How does a protein get a grip on a surface that mixes oily side chains, exposed strand backbone and charged groups? Each asks for a different kind of partner, and any polar group that gets covered must give up its water. That was the problem posed by our target, a phosphoribosylglycinamide formyltransferase from an unclassified member of Candidatus Omnitrophota.

The target sequence was: MTKRSPVKLAVFCSGFGSNFQAILDAARRKKISARVALMVCDNPRAPALLRARRHRVPVVLVEPRLFKTRENYERFLGRILKNQEVDAVVLAGFMRIFSPVFIRAFRGRILNVHPSFLPRFKGARAIEDAFRAKAKETGVSVHLVTETVDAGPILLQRKVKILKTDTLKTLTAKIHKVEHQIYPLAIQQFIQRRGKNVKGRH

The binder was a nanobody, which began as: QVQLVESGGGLVQAEGSLRLSCLVSGDTFSNSDMGWYRQAPGKQREFVARIYTADITLYADSVRGRFTISKDNSKKTLYLQMGSLQPEDTAVYYCRLYPGGYYWGQGTQVTVSS

This is the structural model for those sequences.
């Protein structure tokens, strides 16, 4: 009987870390069959750093400005993640777009949550764009990251209605609530699919 | 409470060597990213070196190949071995500890004469 190590997640944050908190809570409650092994941060002032401390999650703080190129930064991050035996990267408010260097190194193992029902409303202003377009609905999509921004395989989606009485603020709050609900579910589905399809790693 | 005490600075001739030490008190040493920064007169504080694991370090281009960062977990001490020193290396050197905030030491003066 082969004993398997728990799946190790690295959660990437630049800011407040509400999705990071939702993932930590789900892991604590055993709703995710994985360990949040480290939190990776590019912003020394990110409030998410306090969440990592409270939960005793190791932090890797690496500021991109210390590197001449984005690719050198990404190669350095990759070395740390491989040294720590990270199985999957979970983007949770990480504000940087990866180059092919990082994406190829972690192909099929980078998850992101996007605040729209993809393929509609791609891009950094997805919530505002849906609201401004007077759309009747939008959503939240969890997907694998590929070299094409916001276009990777969808893991899980959920629609969110936009009511005539909504403001941008209330719509944003509704979307964040759905993110906190479906991101842990999508991570668990990813882990389960990975366990079925992955041959031994050594 | 975390305290950082730097030592090992001094006056040295160009091409000389110094070893800086930073003694860390408190319980955070083993789980912390640690580094050295420096500030020359009239300049902003700048990055020198950081250590993430014994095998994974980062250096500023200006010191790569001349300086070596290391730590000794049993002594709770961070080191900076400085070689081939130049007058441009003259600065106050600061130890820094992550995560959980910006803990700085008091600094140690390094002066490199030409």
């Amino acid at each position: 009987m082969t004993k398997r190590s728990p799946v190790k997640l690295a959660v990437f944050c630049s800011g407040f870390g509400s999705n990071f908190q939702a993932i930590l809570d789900a892991a604590r409650r055993k709703k995710i069959s994985a360990r949040v092994a480290l939190m990776v941060c590019d912003n020394p002032r990110a409030p998410a750093l306090l969440r990592a401390r409270r939960h005793r999650v190791p932090v890797v703080l690496v500021e991109p400005r210390l590197f001449k190129t984005r690719e050198n930064y990404e190669r350095f991050l990759g070395r740390i993640l491989k040294n720590q035996e990270v199985d999957a990267v979970v983007l949770a408010g990480f504000m940087r777009i990866f180059s092919p260097v990082f994406i190829r190194a972690f192909r099929g193992r980078i998850l992101n949550v996007h605040p729209s029902f993809l393929p509609r409303f791609k891009g950094a202003r997805a919530i505002e764009d849906a609201f401004r377009a007077k759309a009747k609905e939008t959503g939240v999509s969890v997907h694998l990251v590929t070299e094409t921004v916001d276009a990777g395989p969808i893991l899980l989606q959920r629609k969110v209605k936009i009511l005539k009485t909504d403001t941008l603020k209330t719509l944003t709050a509704k979307i964040h609530k759905v993110e906190h609900q479906i991101y842990p579910l999508a991570i668990q589905q990813f882990i389960q699919r990975r366990g079925k399809n992955v041959k031994g790693r050594h | 409470q975390v305290q950082l005490v730097e030592s090992g600075g001094g006056l040295v001739q160009a091409e000389g060597s110094l070893r800086l030490s930073c003694l860390v008190s408190g319980d955070t040493f083993s789980n912390s990213d640690m580094g050295w920064y420096r500030q020359a007169p009239g300049k902003q504080r700048e990055f020198v070196a950081r250590i993430y694991t014994a095998d994974i370090t980062l250096y500023a281009d200006s010191v790569r190949g001349r300086f070596t960062i290391s730590k000794d977990n049993s002594k709770k001490t961070l080191y900076l071995q400085m070689g081939s020193l130049q007058p441009e290396d003259t600065a106050v050197y600061y130890c820094r500890l992550y995560p959980g905030g910006y803990y700085w030491g008091q600094g140690t003066q390094v002066t490199v004469s030409s």

Numbering ran sequentially along each chain, with no antibody scheme. Every structure and every effect on binding came from calculation, not experiment.

The site centered on the target strand from V59 to V62, with helices and loops around it. A script chose the mutations, and each mutant was built on the current lead and compared with it.

We begin in CDR2 with I56→D. The isoleucine had rested against the target's F76, I80 and N83. This mutation was predicted to be very harmful, and no reliable bound arrangement emerged. Pressing a carboxylate against a largely hydrophobic helix face would probably cost both packing and hydration. The starting design remained the current lead.

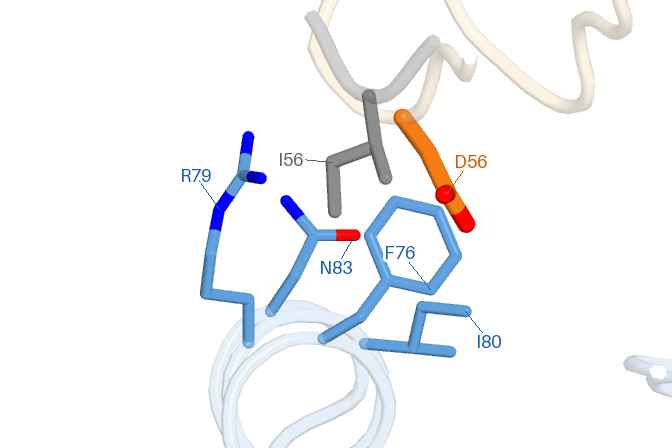
I56→D is laid onto the earlier design's pose near target F76, R79, I80 and N83, with the old side chain gray, the new one orange and target residues blue. The close-ups each come from a single predicted structure, whose polar contacts are dashed; a bond that most other predictions lack is treated as absent in the text.

In CDR1, D33→T replaced an aspartate that hydrogen-bonded to the backbone of target L61. The prediction was that this would be very helpful, and the mutant became the current lead. Threonine bonded to the backbone of both V59 and L61 and also packed against L61. Elsewhere, binder P99 gained contact with target R53, while binder D61 lost its salt bridge to target K68. Threonine likely suited the strand because it offered a hydroxyl for the backbone and a methyl for the leucine, with no charge to bury.

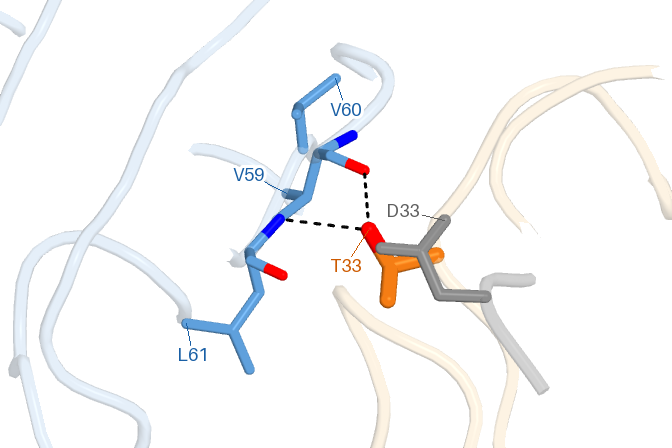
D33→T is shown with target V59, V60 and L61.

Next door, S32→R changed a serine that only grazed target V59. It was predicted to be harmless, with no real gain, so the current lead stood. The arginine found no lasting partner, although binder T53 picked up a hydrogen bond to target Q84. Position 32 apparently contributed little to the interface.

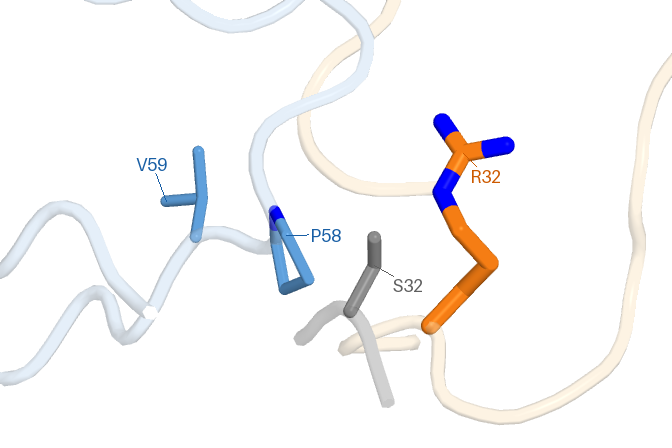
S32→R appears beside target P58 and V59.

T57→D altered a CDR2 threonine in faint contact with target F76 and R79. This mutation was also predicted to be harmless and was left behind. Aspartate just brushed F76 and formed no salt bridge with R79. Unlike position 56, this one was probably exposed enough for a charge to stay hydrated.

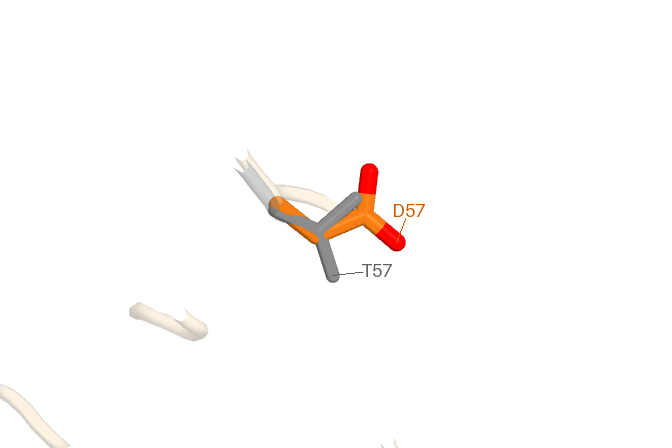
T57→D is shown with no target residue near enough to be drawn.

Moving to CDR3, Y98→M replaced a ring that lay against target V59 and L61. The calculation rated the swap harmless, and the current lead kept its tyrosine. Methionine held on to L61 but not V59, and binder P99 lost contact with target R53. A flexible hydrophobic side chain seemed enough to cover the leucine.

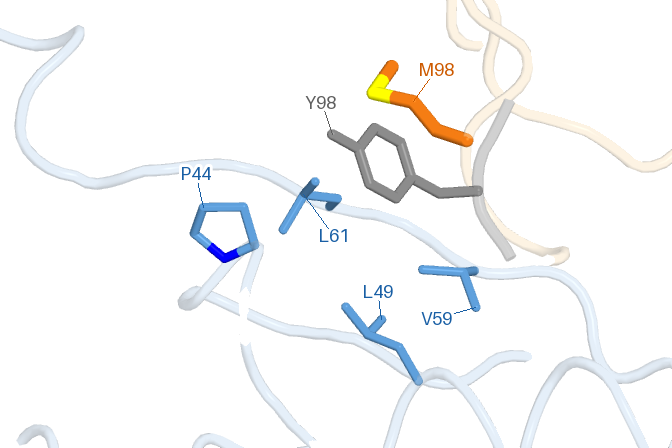
Y98→M sits among target P44, L49, V59 and L61.

Then came P99→W, at a proline that packed against target R53 and V59. It was predicted to be harmful and was discarded. Despite its size, tryptophan only skimmed R53 and R56, and the V59 contact disappeared. Proline may have supplied a close fit or a loop shape that tryptophan could not reproduce.

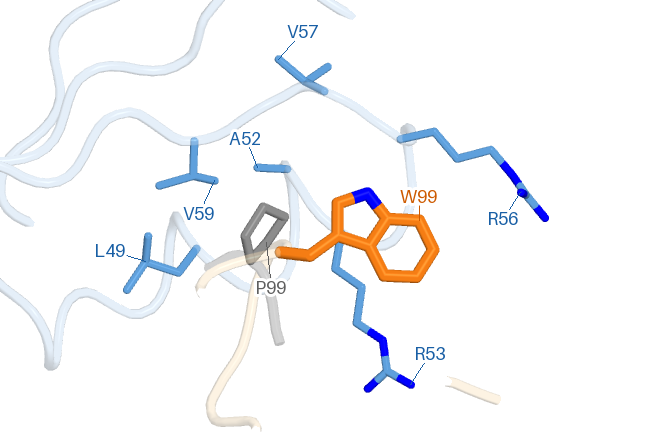
P99→W is shown with target L49, A52, R53, R56, V57 and V59.

Back in CDR1, N31→R changed an asparagine that scarcely reached target P58 and V59. This mutation was predicted to be helpful, and it joined T33 in the current lead. The arginine packed against target R56 and P58, even though that brought like charges close together. Arginine has a long hydrocarbon stem and a flat head, and the added packing plausibly outweighed the repulsion.

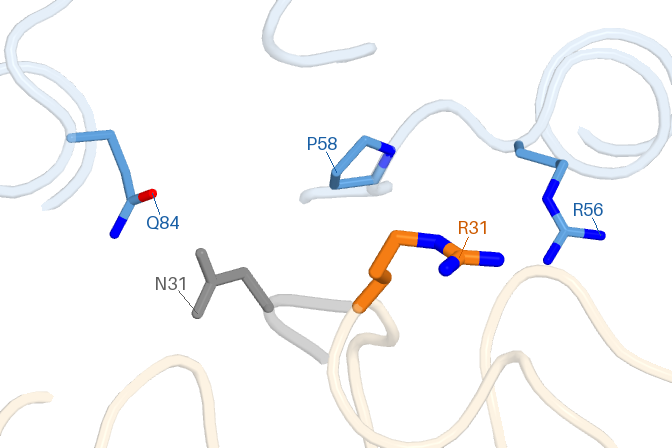
N31→R appears with target R56, P58 and Q84.

In CDR2, T53→I replaced a threonine lightly touching target N83 and Q84. The predicted effect was helpful, and this mutant took over as the current lead. Isoleucine settled against target L38, V60 and Q84. It branches as threonine does, but is larger and nonpolar, which likely let it cover hydrophobic surface that had gone unused.

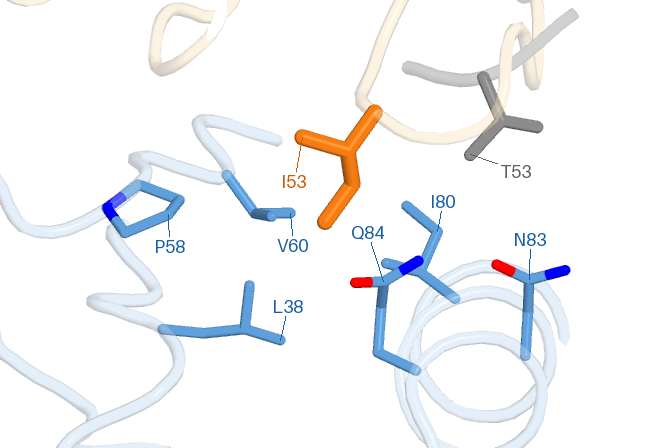
T53→I is shown among target L38, P58, V60, I80, N83 and Q84.

Its neighbor was changed by A54→H, where alanine had made only glancing contact with target N83 and Q84. Histidine was predicted to be harmless, but no better, and was not kept. It packed against both residues and hydrogen-bonded to Q84. Binder I56 gained contact with target R79, but binder I53 lost target V60. The gains and the loss may have cancelled, a reminder that a new hydrogen bond need not improve a design.

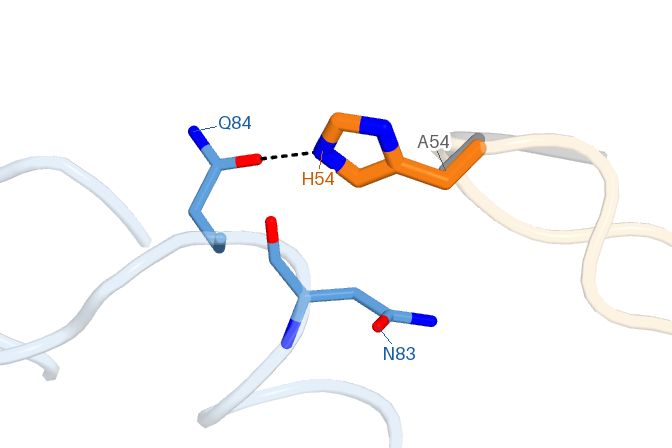
A54→H is shown next to target N83 and Q84.

P99→W then returned on the updated lead, where the proline touched target L49 as well as R53 and V59. Here it was predicted to be very harmful, and it was dropped. Tryptophan packed against R53 and R56 but left L49 and V59. Around it, binder I56 reached target R79, binder Y102 took over target P44 from binder Y98, and binder Y103 hydrogen-bonded to target R53. Those additions apparently could not replace the proline's hydrophobic contacts.

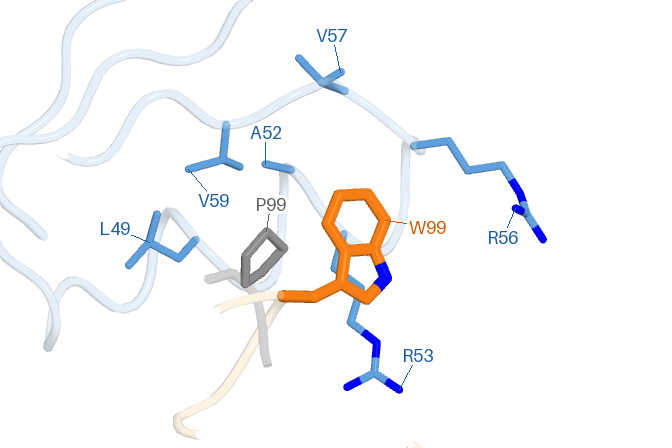
P99→W on the updated lead is drawn with target L49, A52, R53, R56, V57 and V59.

Y98→F removed the hydroxyl from a tyrosine that now rested on target P44 and L61. The prediction came back harmless, leaving the current lead unchanged. Phenylalanine preserved both contacts. Together with the methionine mutant, this suggested that the position mainly provided nonpolar surface against L61.

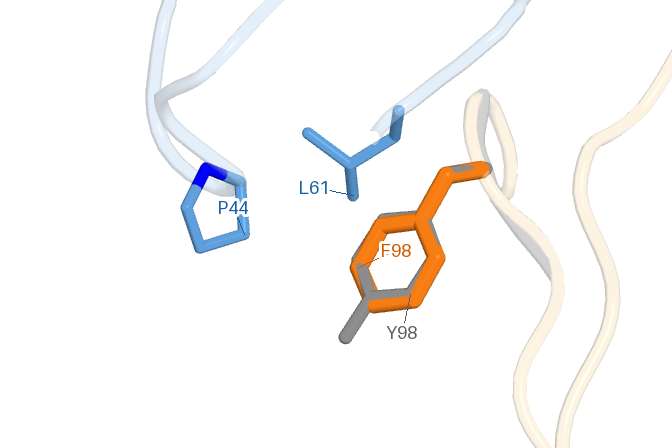
Y98→F appears beside target P44 and L61.

P99→V put a small, branched residue in place of the proline packed on target L49, R53 and V59. This was predicted to be very harmful, so proline stayed. Valine retained only R53, while binder Y102 packed against target R45 and binder Y103 hydrogen-bonded to target R53. Excess bulk therefore could not be the whole explanation at this position. Both valine and tryptophan lost the hydrophobic contacts, perhaps because proline's ring held CDR3 in the shape needed to make them.

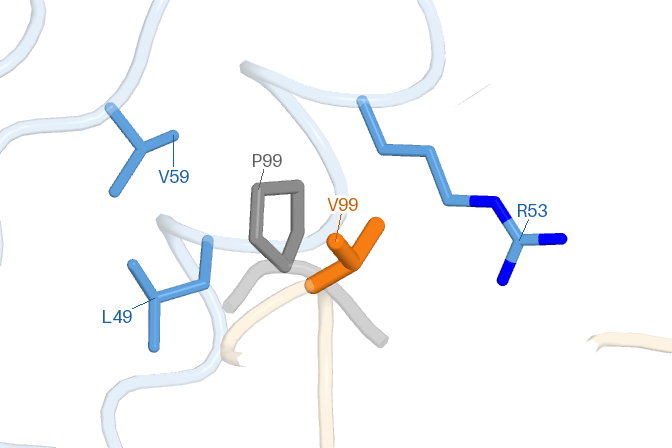
P99→V is shown with target L49, R53 and V59.

In CDR2, R50→K changed an arginine that formed a salt bridge with target E63 and a hydrogen bond to the L61 backbone. Lysine was predicted to be harmless, without displacing the current lead. It kept the salt bridge, gave up the backbone bond and packed against target L66. The positive charge may have been the feature that counted, although no mutant removed it to check.

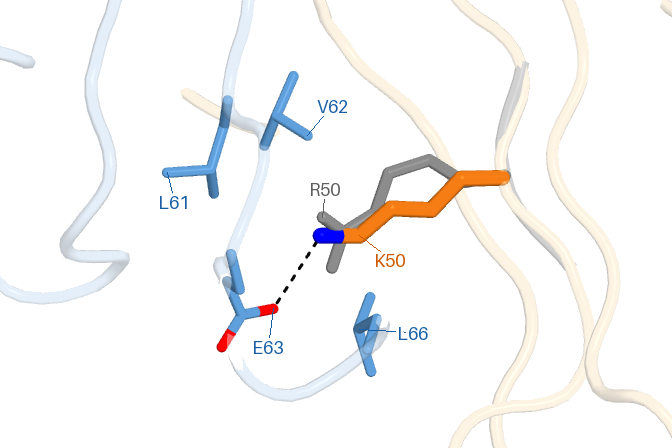
R50→K sits near target L61, V62, E63 and L66.

G100→F added a ring in CDR3, where glycine had been in marginal contact with target R53. The mutation was predicted to be harmful and was not carried forward. Phenylalanine made no persistent contact with the target, and binder I53 lost its packing on target V60. The loop may have needed glycine's backbone freedom, though the contacts alone did not establish that.

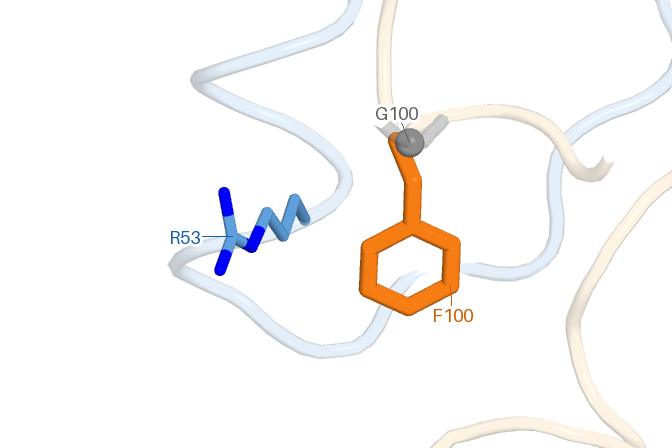
G100→F is shown with target R53.

S32→A trimmed the CDR1 serine at the edge of target V59. The predicted effect was harmless, and the current lead kept serine. Alanine brushed V59 just as lightly. Since arginine had also been tolerated, the side chain here seemed to matter little.

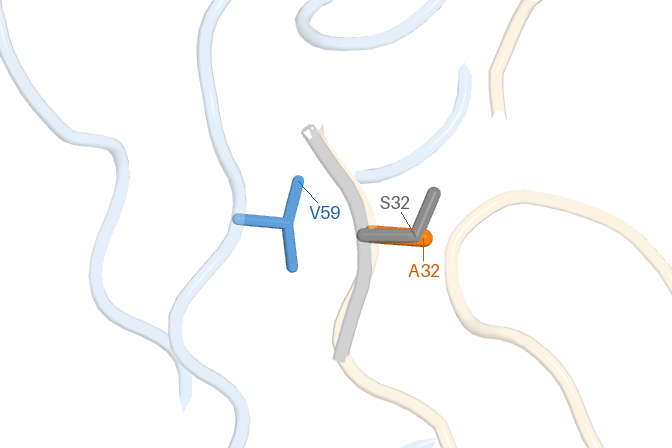
S32→A appears beside target V59.

The best design overall thus carried N31→R, D33→T and T53→I. It was predicted to be a large improvement on the start, and its interface was modelled with confidence.

Its sequence was: QVQLVESGGGLVQAEGSLRLSCLVSGDTFSRSTMGWYRQAPGKQREFVARIYIADITLYADSVRGRFTISKDNSKKTLYLQMGSLQPEDTAVYYCRLYPGGYYWGQGTQVTVSS

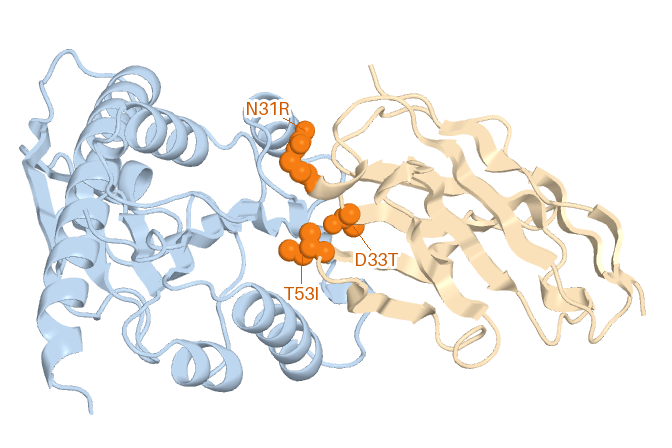
The whole final complex is shown with the target pale blue, the binder pale orange and the side chains that differ from the start as orange spheres.

So what did this target want from a binder? The predictions favored hydrogen bonds to its strand backbone, surrounded by hydrophobic packing. Binder position 33 did best with a small, neutral hydroxyl side chain, and R50, Y52 and the backbone of R31 also bonded to that strand. Hydrophobic side chains at binder positions 53 and 56 covered target L38, V60, F76 and I80. Binder Y52, L58 and F47, never varied, extended that packing across target V62, L66 and F67.

In CDR3, the predictions favored proline at 99, against target L49, R53 and V59, and glycine at 100, with either an aromatic residue or methionine at 98. Arginine or lysine at binder position 50 paired with target E63. Arginine at 31 packed against target R56 and P58, and in the final model binder D27 formed a salt bridge with that same R56.

The things to avoid, by these predictions, were a carboxylate at 33 or 56, the replacement of P99, and a bulky ring at 100. Peripheral binder positions 32, 54 and 57 tolerated the mutations tried, but gained nothing from them.